# Designing an antibody against a Ysc84 actin-binding domain-containing protein

The target is a Ysc84 actin-binding domain-containing protein from Eubacteriales, possibly just one domain of it.

Target sequence: MGFGFGAPCVPRIVALFDTYPIGATLRIGMDSGFWIGCFGGLQDGVALLTNAKLFSNVGTPIDGHRPVVRIPIRAITFVSQ

The binder is an antibody Fv with a heavy chain (HC) and a light chain (LC).

Starting design: VH: QVQLQESGPGLVKPSETLSLTCTVSGFSISTGLWHWVRQAPGKGLEWLGVINGKGETDYNTPFTSRLTISVDTSKNQFSLKLSSVTAADTAVYYCARGLFTELEHWGQGTLVTVSS VL: EIVLTQSPDFQSVTPKEKVTITCRASQSISKFVHWYQQKPDQSPKLLIKHASELQSGIPSRFSGSGSGTDFTLTINSLEAEDAATYYCQQVWDYPRTFGQGTKLEIK

A model of the two together, with the target as the first chain:
Amino acid sequence: MGFGFGAPCVPRIVALFDTYPIGATLRIGMDSGFWIGCFGGLQDGVALLTNAKLFSNVGTPIDGHRPVVRIPIRAITFVSQ
Amino acid sequence: QVQLQESGPGLVKPSETLSLTCTVSGFSISTGLWHWVRQAPGKGLEWLGVINGKGETDYNTPFTSRLTISVDTSKNQFSLKLSSVTAADTAVYYCARGLFTELEHWGQGTLVTVSS
Amino acid sequence: EIVLTQSPDFQSVTPKEKVTITCRASQSISKFVHWYQQKPDQSPKLLIKHASELQSGIPSRFSGSGSGTDFTLTINSLEAEDAATYYCQQVWDYPRTFGQGTKLEIK
């Protein structure tokens, strides 16, 4: 019985975040657009981005620069470098 | 590999509508952001607008009253209509694709001349 | 609207030499600038994302740097095939805009 209980209970998005180092520039998707920022880690189901900027679903900058953004993983539709 | 190809009339009369189609192959148009960019002869690049696979758009400010971008997912195409053209609209028109804010894949461009 | 001013407009260059092109933004834009190369009679090609991220498939002689208002594209050892016009683009604020371009020619 491998560690299969951990595997079925590890959300796919959490496992994906494990592939990125702290400090990597990430693109994090949500239903209403995407963030681009510096990955600060994942803790308690929340992804941390620093120096982040929000864009619409067509890549239009919506908002000013944010020093820190905390994004619940349940709101994330994709993550990419 | 993604390939984009612009098509449409190379000559358009003043005051008429410029109409172009970008045919996409190697990738579904439902994924990605699809742009039109133009370049007047001897000049720089000018971003016109963008559409996604759901049909949401954004247009560069000077074109908001004259420009329509549309998508046809069944044909894997997106298109541009620019109304009330003048000689100032003579340019090479490029279609392009990106996932985010950068334009990663470009068509080869098509020259459209606005002349009587 | 954010204006990007490139320098120089034109430069005649010798192969194997280091070349730098600058892009200055009319306001601070963090690292939200991309660089494109356009060879004569060709479509533009993405070189650098977000000031310094080299696009896949682009030779390592190309690099980008800068943050805020001043950005630089560097070609460390110029090849003859690098003769082209280079454009910066900002994606920090609506509407996204291009610089006026820098044309490099081979001596």

The target site combines strands, bearing aromatic F34, F55 and F78 and positively charged R27 and K53, with loops that include N51, N57 through P61, and H65. Binder residues are marked HC or LC, and unmarked residues are the target's. Numbering is sequential along each chain.

All structures and binding outcomes here are computed predictions rather than measurements. Each round edits the reference, the best design so far, and only a predicted improvement replaces it.

## CDR-L3 and CDR-H2 along the target loops

LC W92 lies against K53 and H65 and makes a backbone hydrogen bond to K53. What follows from W to D at position 92?

Predicted affinity is higher, and this becomes the reference. The aspartate keeps the K53 contacts while adding a salt bridge to K53 and a hydrogen bond to H65. LC S30 and LC F32 also settle against H65. A carboxylate probably complements this basic, polar patch better than an indole.

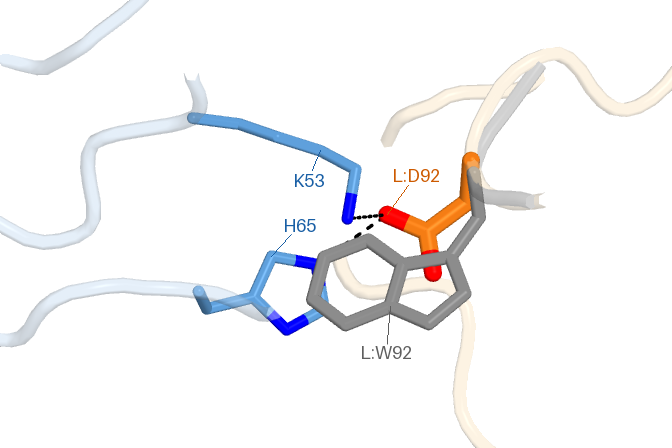
W to D at LC position 92, with the old side chain gray, the new one orange, and target K53 and H65 blue. In every panel, a dashed line is a polar contact in that particular model; the description keeps to bonds found in a majority of the models.

HC D58 touches and hydrogen-bonds to T60, while LC D92 pairs with K53. What happens with D to E at HC position 58 plus D to K at LC position 92?

The variant is predicted to bind far worse and is dropped. It cannot be placed reliably on the target, so its contacts are unknown. Repulsion between the new lysine and K53 is plausible, but the HC edit may also contribute.

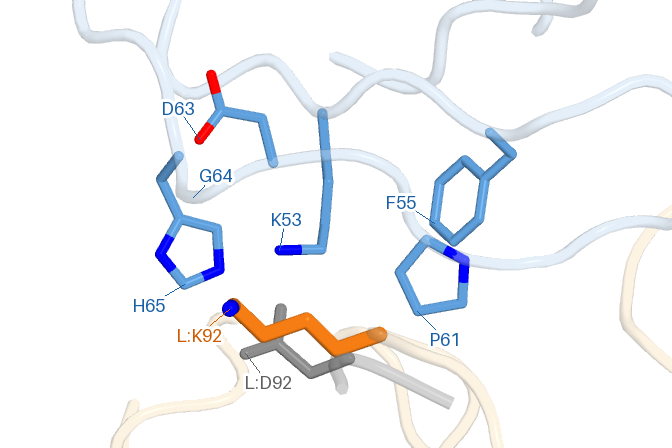
D to K at LC position 92, overlaid on the earlier pose near target K53, D63 and H65.

HC I51 only grazes V58, and LC Y94 rests on T60. How does the design fare with I to R at HC position 51 and Y to S at LC position 94?

It is a better predicted binder, and both edits carry forward. The arginine still just grazes V58, the serine skims T60 and P61, and HC N52 loses its hydrogen bond to the N57 backbone. These contacts do not explain the gain, and neither edit can be credited alone.

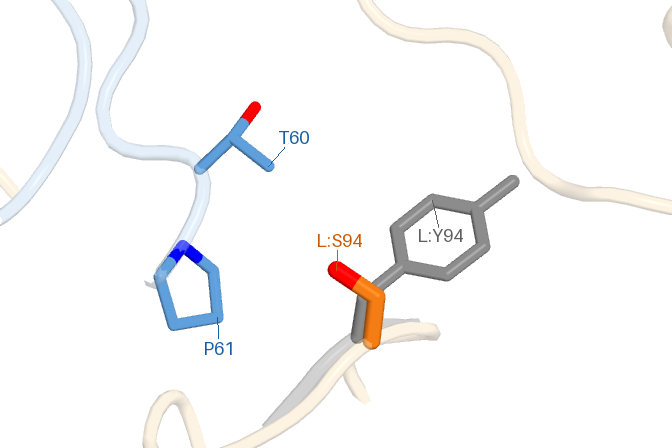
Y to S at LC position 94, beside target T60 and P61.

HC T57 hardly reaches V58. Does T to K at position 57 matter?

Predicted affinity is about the same, so the reference stays. The lysine is equally peripheral, and although neighboring HC E56 now touches and hydrogen-bonds to N57, no net benefit appears.

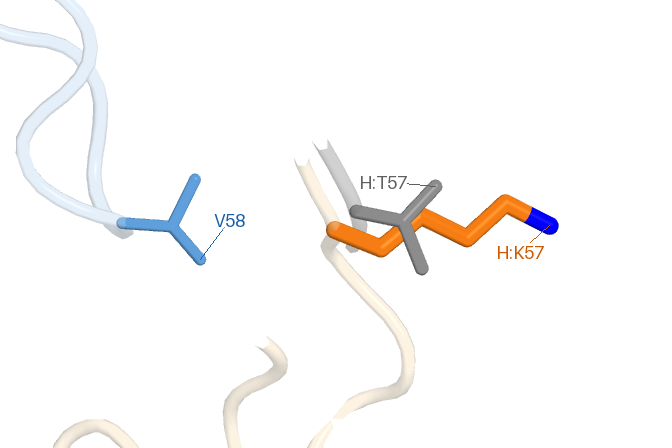
T to K at HC position 57, near target V58.

LC S94 skims T60 and P61. What does S to V at position 94 do?

The variant is predicted to bind about as well, and serine remains. Valine sits against P61, but this small nonpolar contact seems to add little.

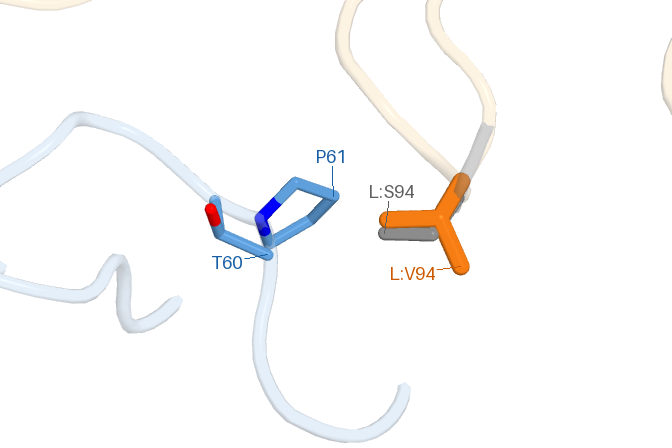
S to V at LC position 94, with target T60 and P61.

## The aromatic patch and its surroundings

HC F100 nestles against R27, F34 and F78. What is the effect of F to Q at position 100?

The design is predicted to bind more weakly, so phenylalanine stays. Glutamine still meets R27 and F34 but loses F78. A flexible, polar amide probably covers this aromatic surface less well than a ring.

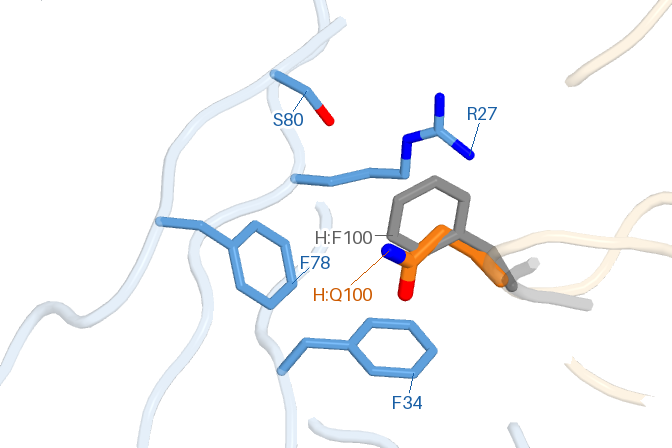
F to Q at HC position 100, among target R27, F34, F78 and S80.

LC D93 makes only glancing contact with P61. What about D to M at position 93?

Predicted affinity is essentially unchanged, and the edit is set aside. Methionine engages P61 no more than aspartate does, suggesting that the target hardly senses this side chain.

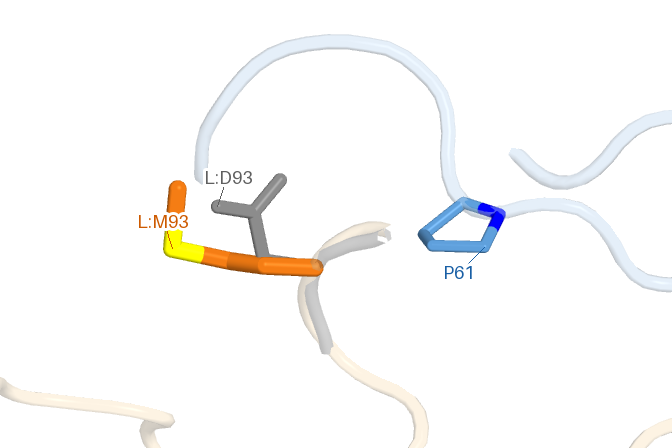
D to M at LC position 93, near target P61.

HC V50 sits against V58. How does V to I at position 50 play out?

The result is a poorer predicted binder and is discarded. Isoleucine also touches V58, so the contacts offer no explanation. There may be little room for the extra carbon, since HC L33 and HC N52 also surround V58.

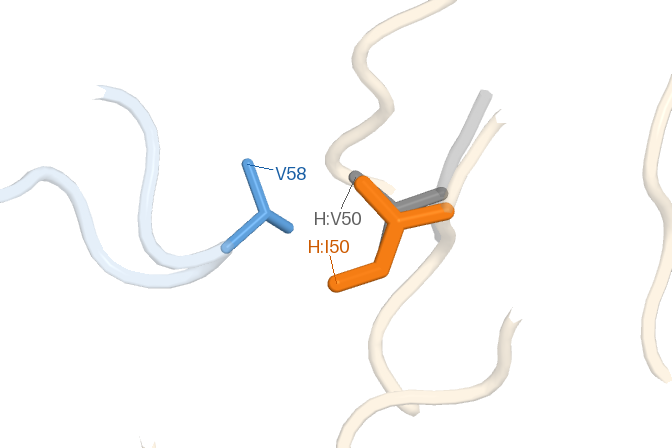
V to I at HC position 50, beside target V58.

LC S28 brushes H65, and LC S30 rests against it. What comes of S to G at position 28 together with S to A at position 30?

Predicted binding holds level, and the reference keeps both serines. Glycine and alanine preserve the respective H65 contacts, so neither hydroxyl appears important in this design.

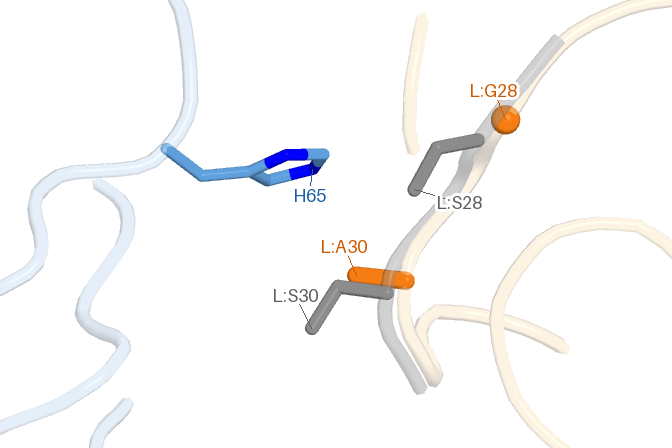
S to G at LC position 28 and S to A at LC position 30, with target H65.

LC S94 lightly touches T60 and P61, while LC R96 lies on G59 and hydrogen-bonds to the backbone of V58 and G59. What results from S to D at position 94 with R to P at position 96?

Predicted affinity is lower, and neither edit is kept. Aspartate meets P61, but proline has no stable target contact. HC W47 now reaches T60, and HC N52 regains its bond to the N57 backbone. Losing the arginine's hydrogen bonds is a likely cause, though this round cannot separate the edits.

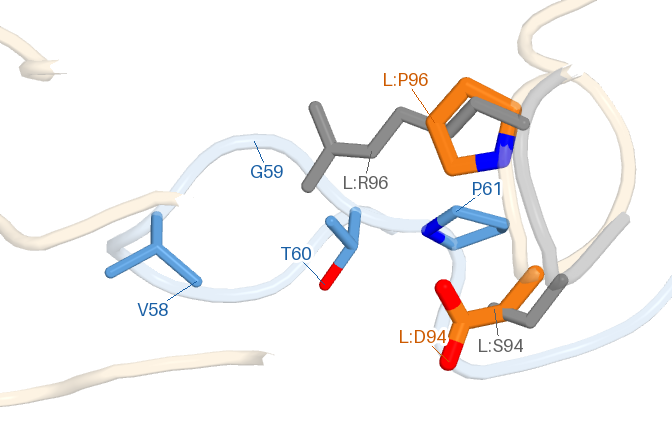
S to D at LC position 94 and R to P at LC position 96, along target V58 through P61.

LC V91 is at the fringe of F55 and P61. Does V to I at position 91 make a difference?

It gives a comparable predicted binder, leaving the reference in place. Isoleucine leans on F55, HC F100 reaches S80, and HC E102 forms a salt bridge with R27. Extra contacts evidently need not raise predicted affinity.

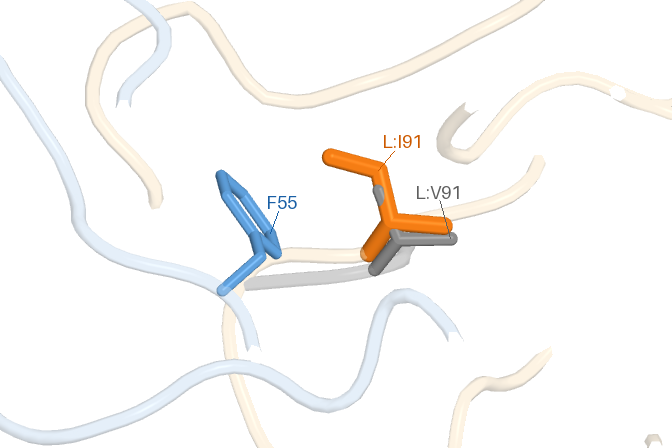
V to I at LC position 91, next to target F55.

## The light chain around target K53

LC F32 spreads across I36, K53, F55 and H65. What happens with F to S at position 32?

The variant is predicted to bind more tightly and becomes the reference. Serine merely brushes H65, but its surroundings shift. LC S30 gains a hydrogen bond to N51, and LC H50 trades its R27 bond and I36 contact for contact with T25. The positive charge of LC K49 is also no longer close to R27. Removing the ring may let the light chain settle with less repulsion.

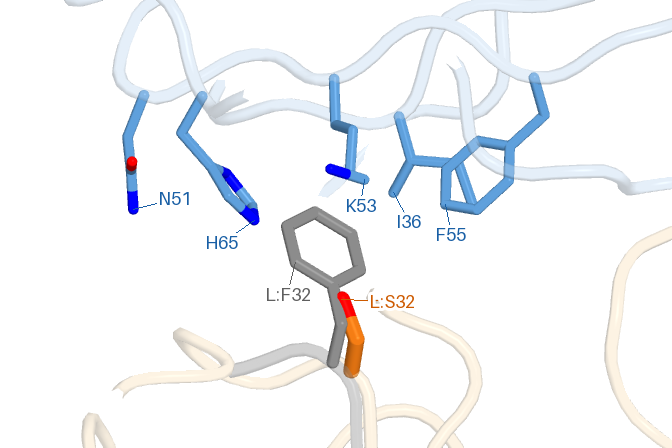
F to S at LC position 32, with target I36, N51, K53, F55 and H65.

LC S32 scarcely contacts H65. Where does S to V at position 32 lead?

This design is predicted to bind worse, so serine stays. Valine touches F55 and LC H50 returns to I36, but LC K49 again approaches R27. The bonds from LC S30 to N51 and LC R96 to G59 disappear, as does the packing of LC D92 against K53. Like phenylalanine, valine may hold the chain in a less favorable position.

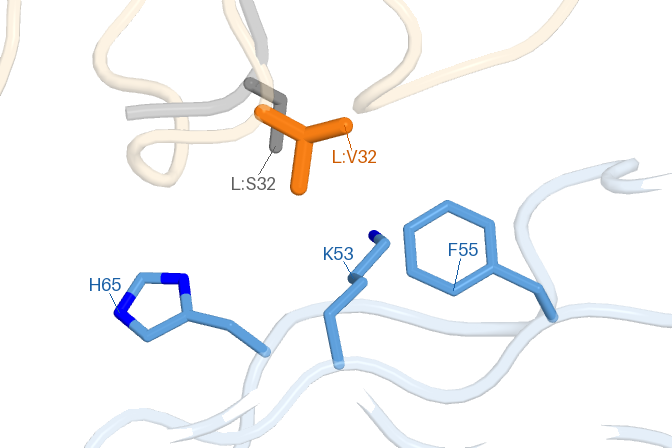
S to V at LC position 32, near target K53, F55 and H65.

LC D92 has a salt bridge to K53 and a hydrogen bond to H65. What does D to W at position 92 do in this setting?

Predicted affinity is much lower, and aspartate is retained. Tryptophan keeps the backbone bond to K53 and lies against K53, G64 and H65, but the carboxylate's interactions vanish, and LC S30 lets go of N51 and H65. As in the first round, charge pairing seems more valuable here than bulk.

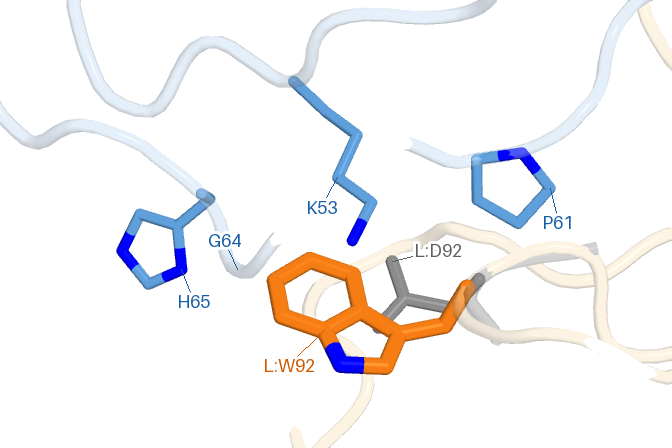
D to W at LC position 92, among target K53, P61, G64 and H65.

## The target loops from N51 to H65

HC E56 has only faint contact with N57 and V58. What follows from E to A at position 56?

The variant is a far poorer predicted binder and is dropped. Alanine just grazes V58, a difference too small to explain the outcome. The glutamate might support the shape of CDR-H2 or contribute longer-range attraction.

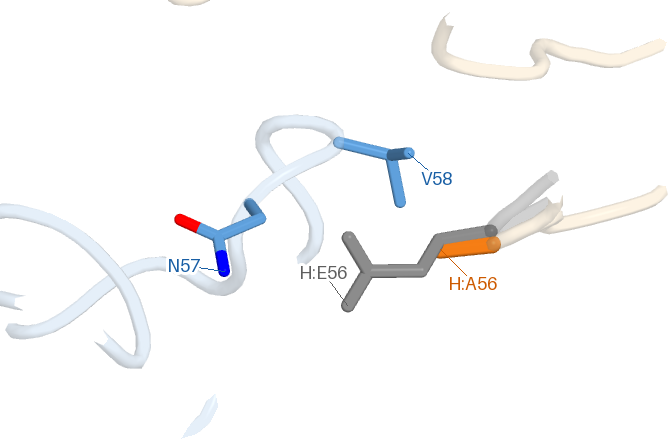
E to A at HC position 56, beside target N57 and V58.

LC R96 hydrogen-bonds to the backbone of V58 and G59. How does R to I at position 96 fare?

The design is predicted to bind much more weakly, so arginine remains. Isoleucine only skims T60, while HC W47 gains contact with T60 and HC N52 bonds to the N57 backbone. Neither isoleucine nor the earlier proline can donate side-chain hydrogen bonds, which probably accounts for much of both losses.

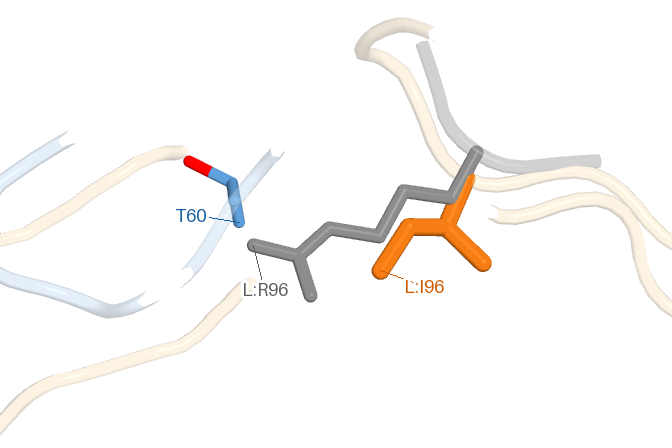
R to I at LC position 96 near target T60, with the earlier binder overlaid on the new pose.

LC S30 hydrogen-bonds to N51 and rests on H65. What is the effect of S to D at position 30?

Predicted affinity stays about level, and the reference stands. Aspartate makes the same contacts, so its charge apparently adds little.

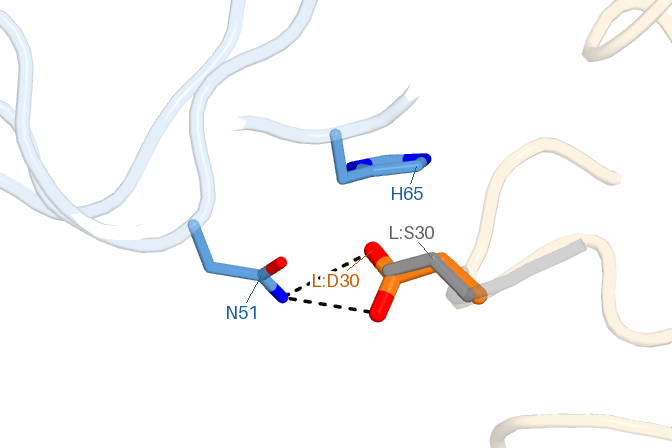
S to D at LC position 30, with target N51 and H65.

## The whole interface

The best design overall is predicted to bind far better than the start. It carries I to R at HC position 51, F to S at LC position 32, W to D at LC position 92, and Y to S at LC position 94.

Final design: VH: QVQLQESGPGLVKPSETLSLTCTVSGFSISTGLWHWVRQAPGKGLEWLGVRNGKGETDYNTPFTSRLTISVDTSKNQFSLKLSSVTAADTAVYYCARGLFTELEHWGQGTLVTVSS VL: EIVLTQSPDFQSVTPKEKVTITCRASQSISKSVHWYQQKPDQSPKLLIKHASELQSGIPSRFSGSGSGTDFTLTINSLEAEDAATYYCQQVDDSPRTFGQGTKLEIK

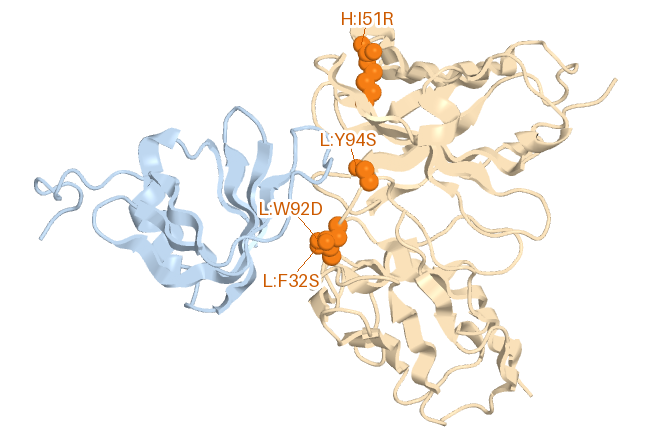
The final complex, with the target pale blue, the binder pale orange, and side chains that differ from the start as orange spheres.

The predictions favor an aspartate at LC position 92 facing K53 and H65, an arginine at LC position 96 bonding to the V58 and G59 backbone, and an aromatic ring at HC position 100 over R27, F34 and F78. They also prefer valine to isoleucine at HC position 50, a small serine at LC position 32, and, for unclear reasons, glutamate at HC position 56.

Other modelled contacts, never tested by an isolated edit, include HC L33 and HC N52 with V58, HC D58 with T60, HC T101 with F34 and F55, and LC E53 with R27. HC position 57 and LC positions 28, 30, 91, 93 and 94 each tolerate some change.

The predictions argue against tryptophan, and probably lysine, at LC position 92, against larger hydrophobic residues at LC position 32, and against giving up the hydrogen bonds of LC R96, the ring of HC F100 or the side chain of HC E56.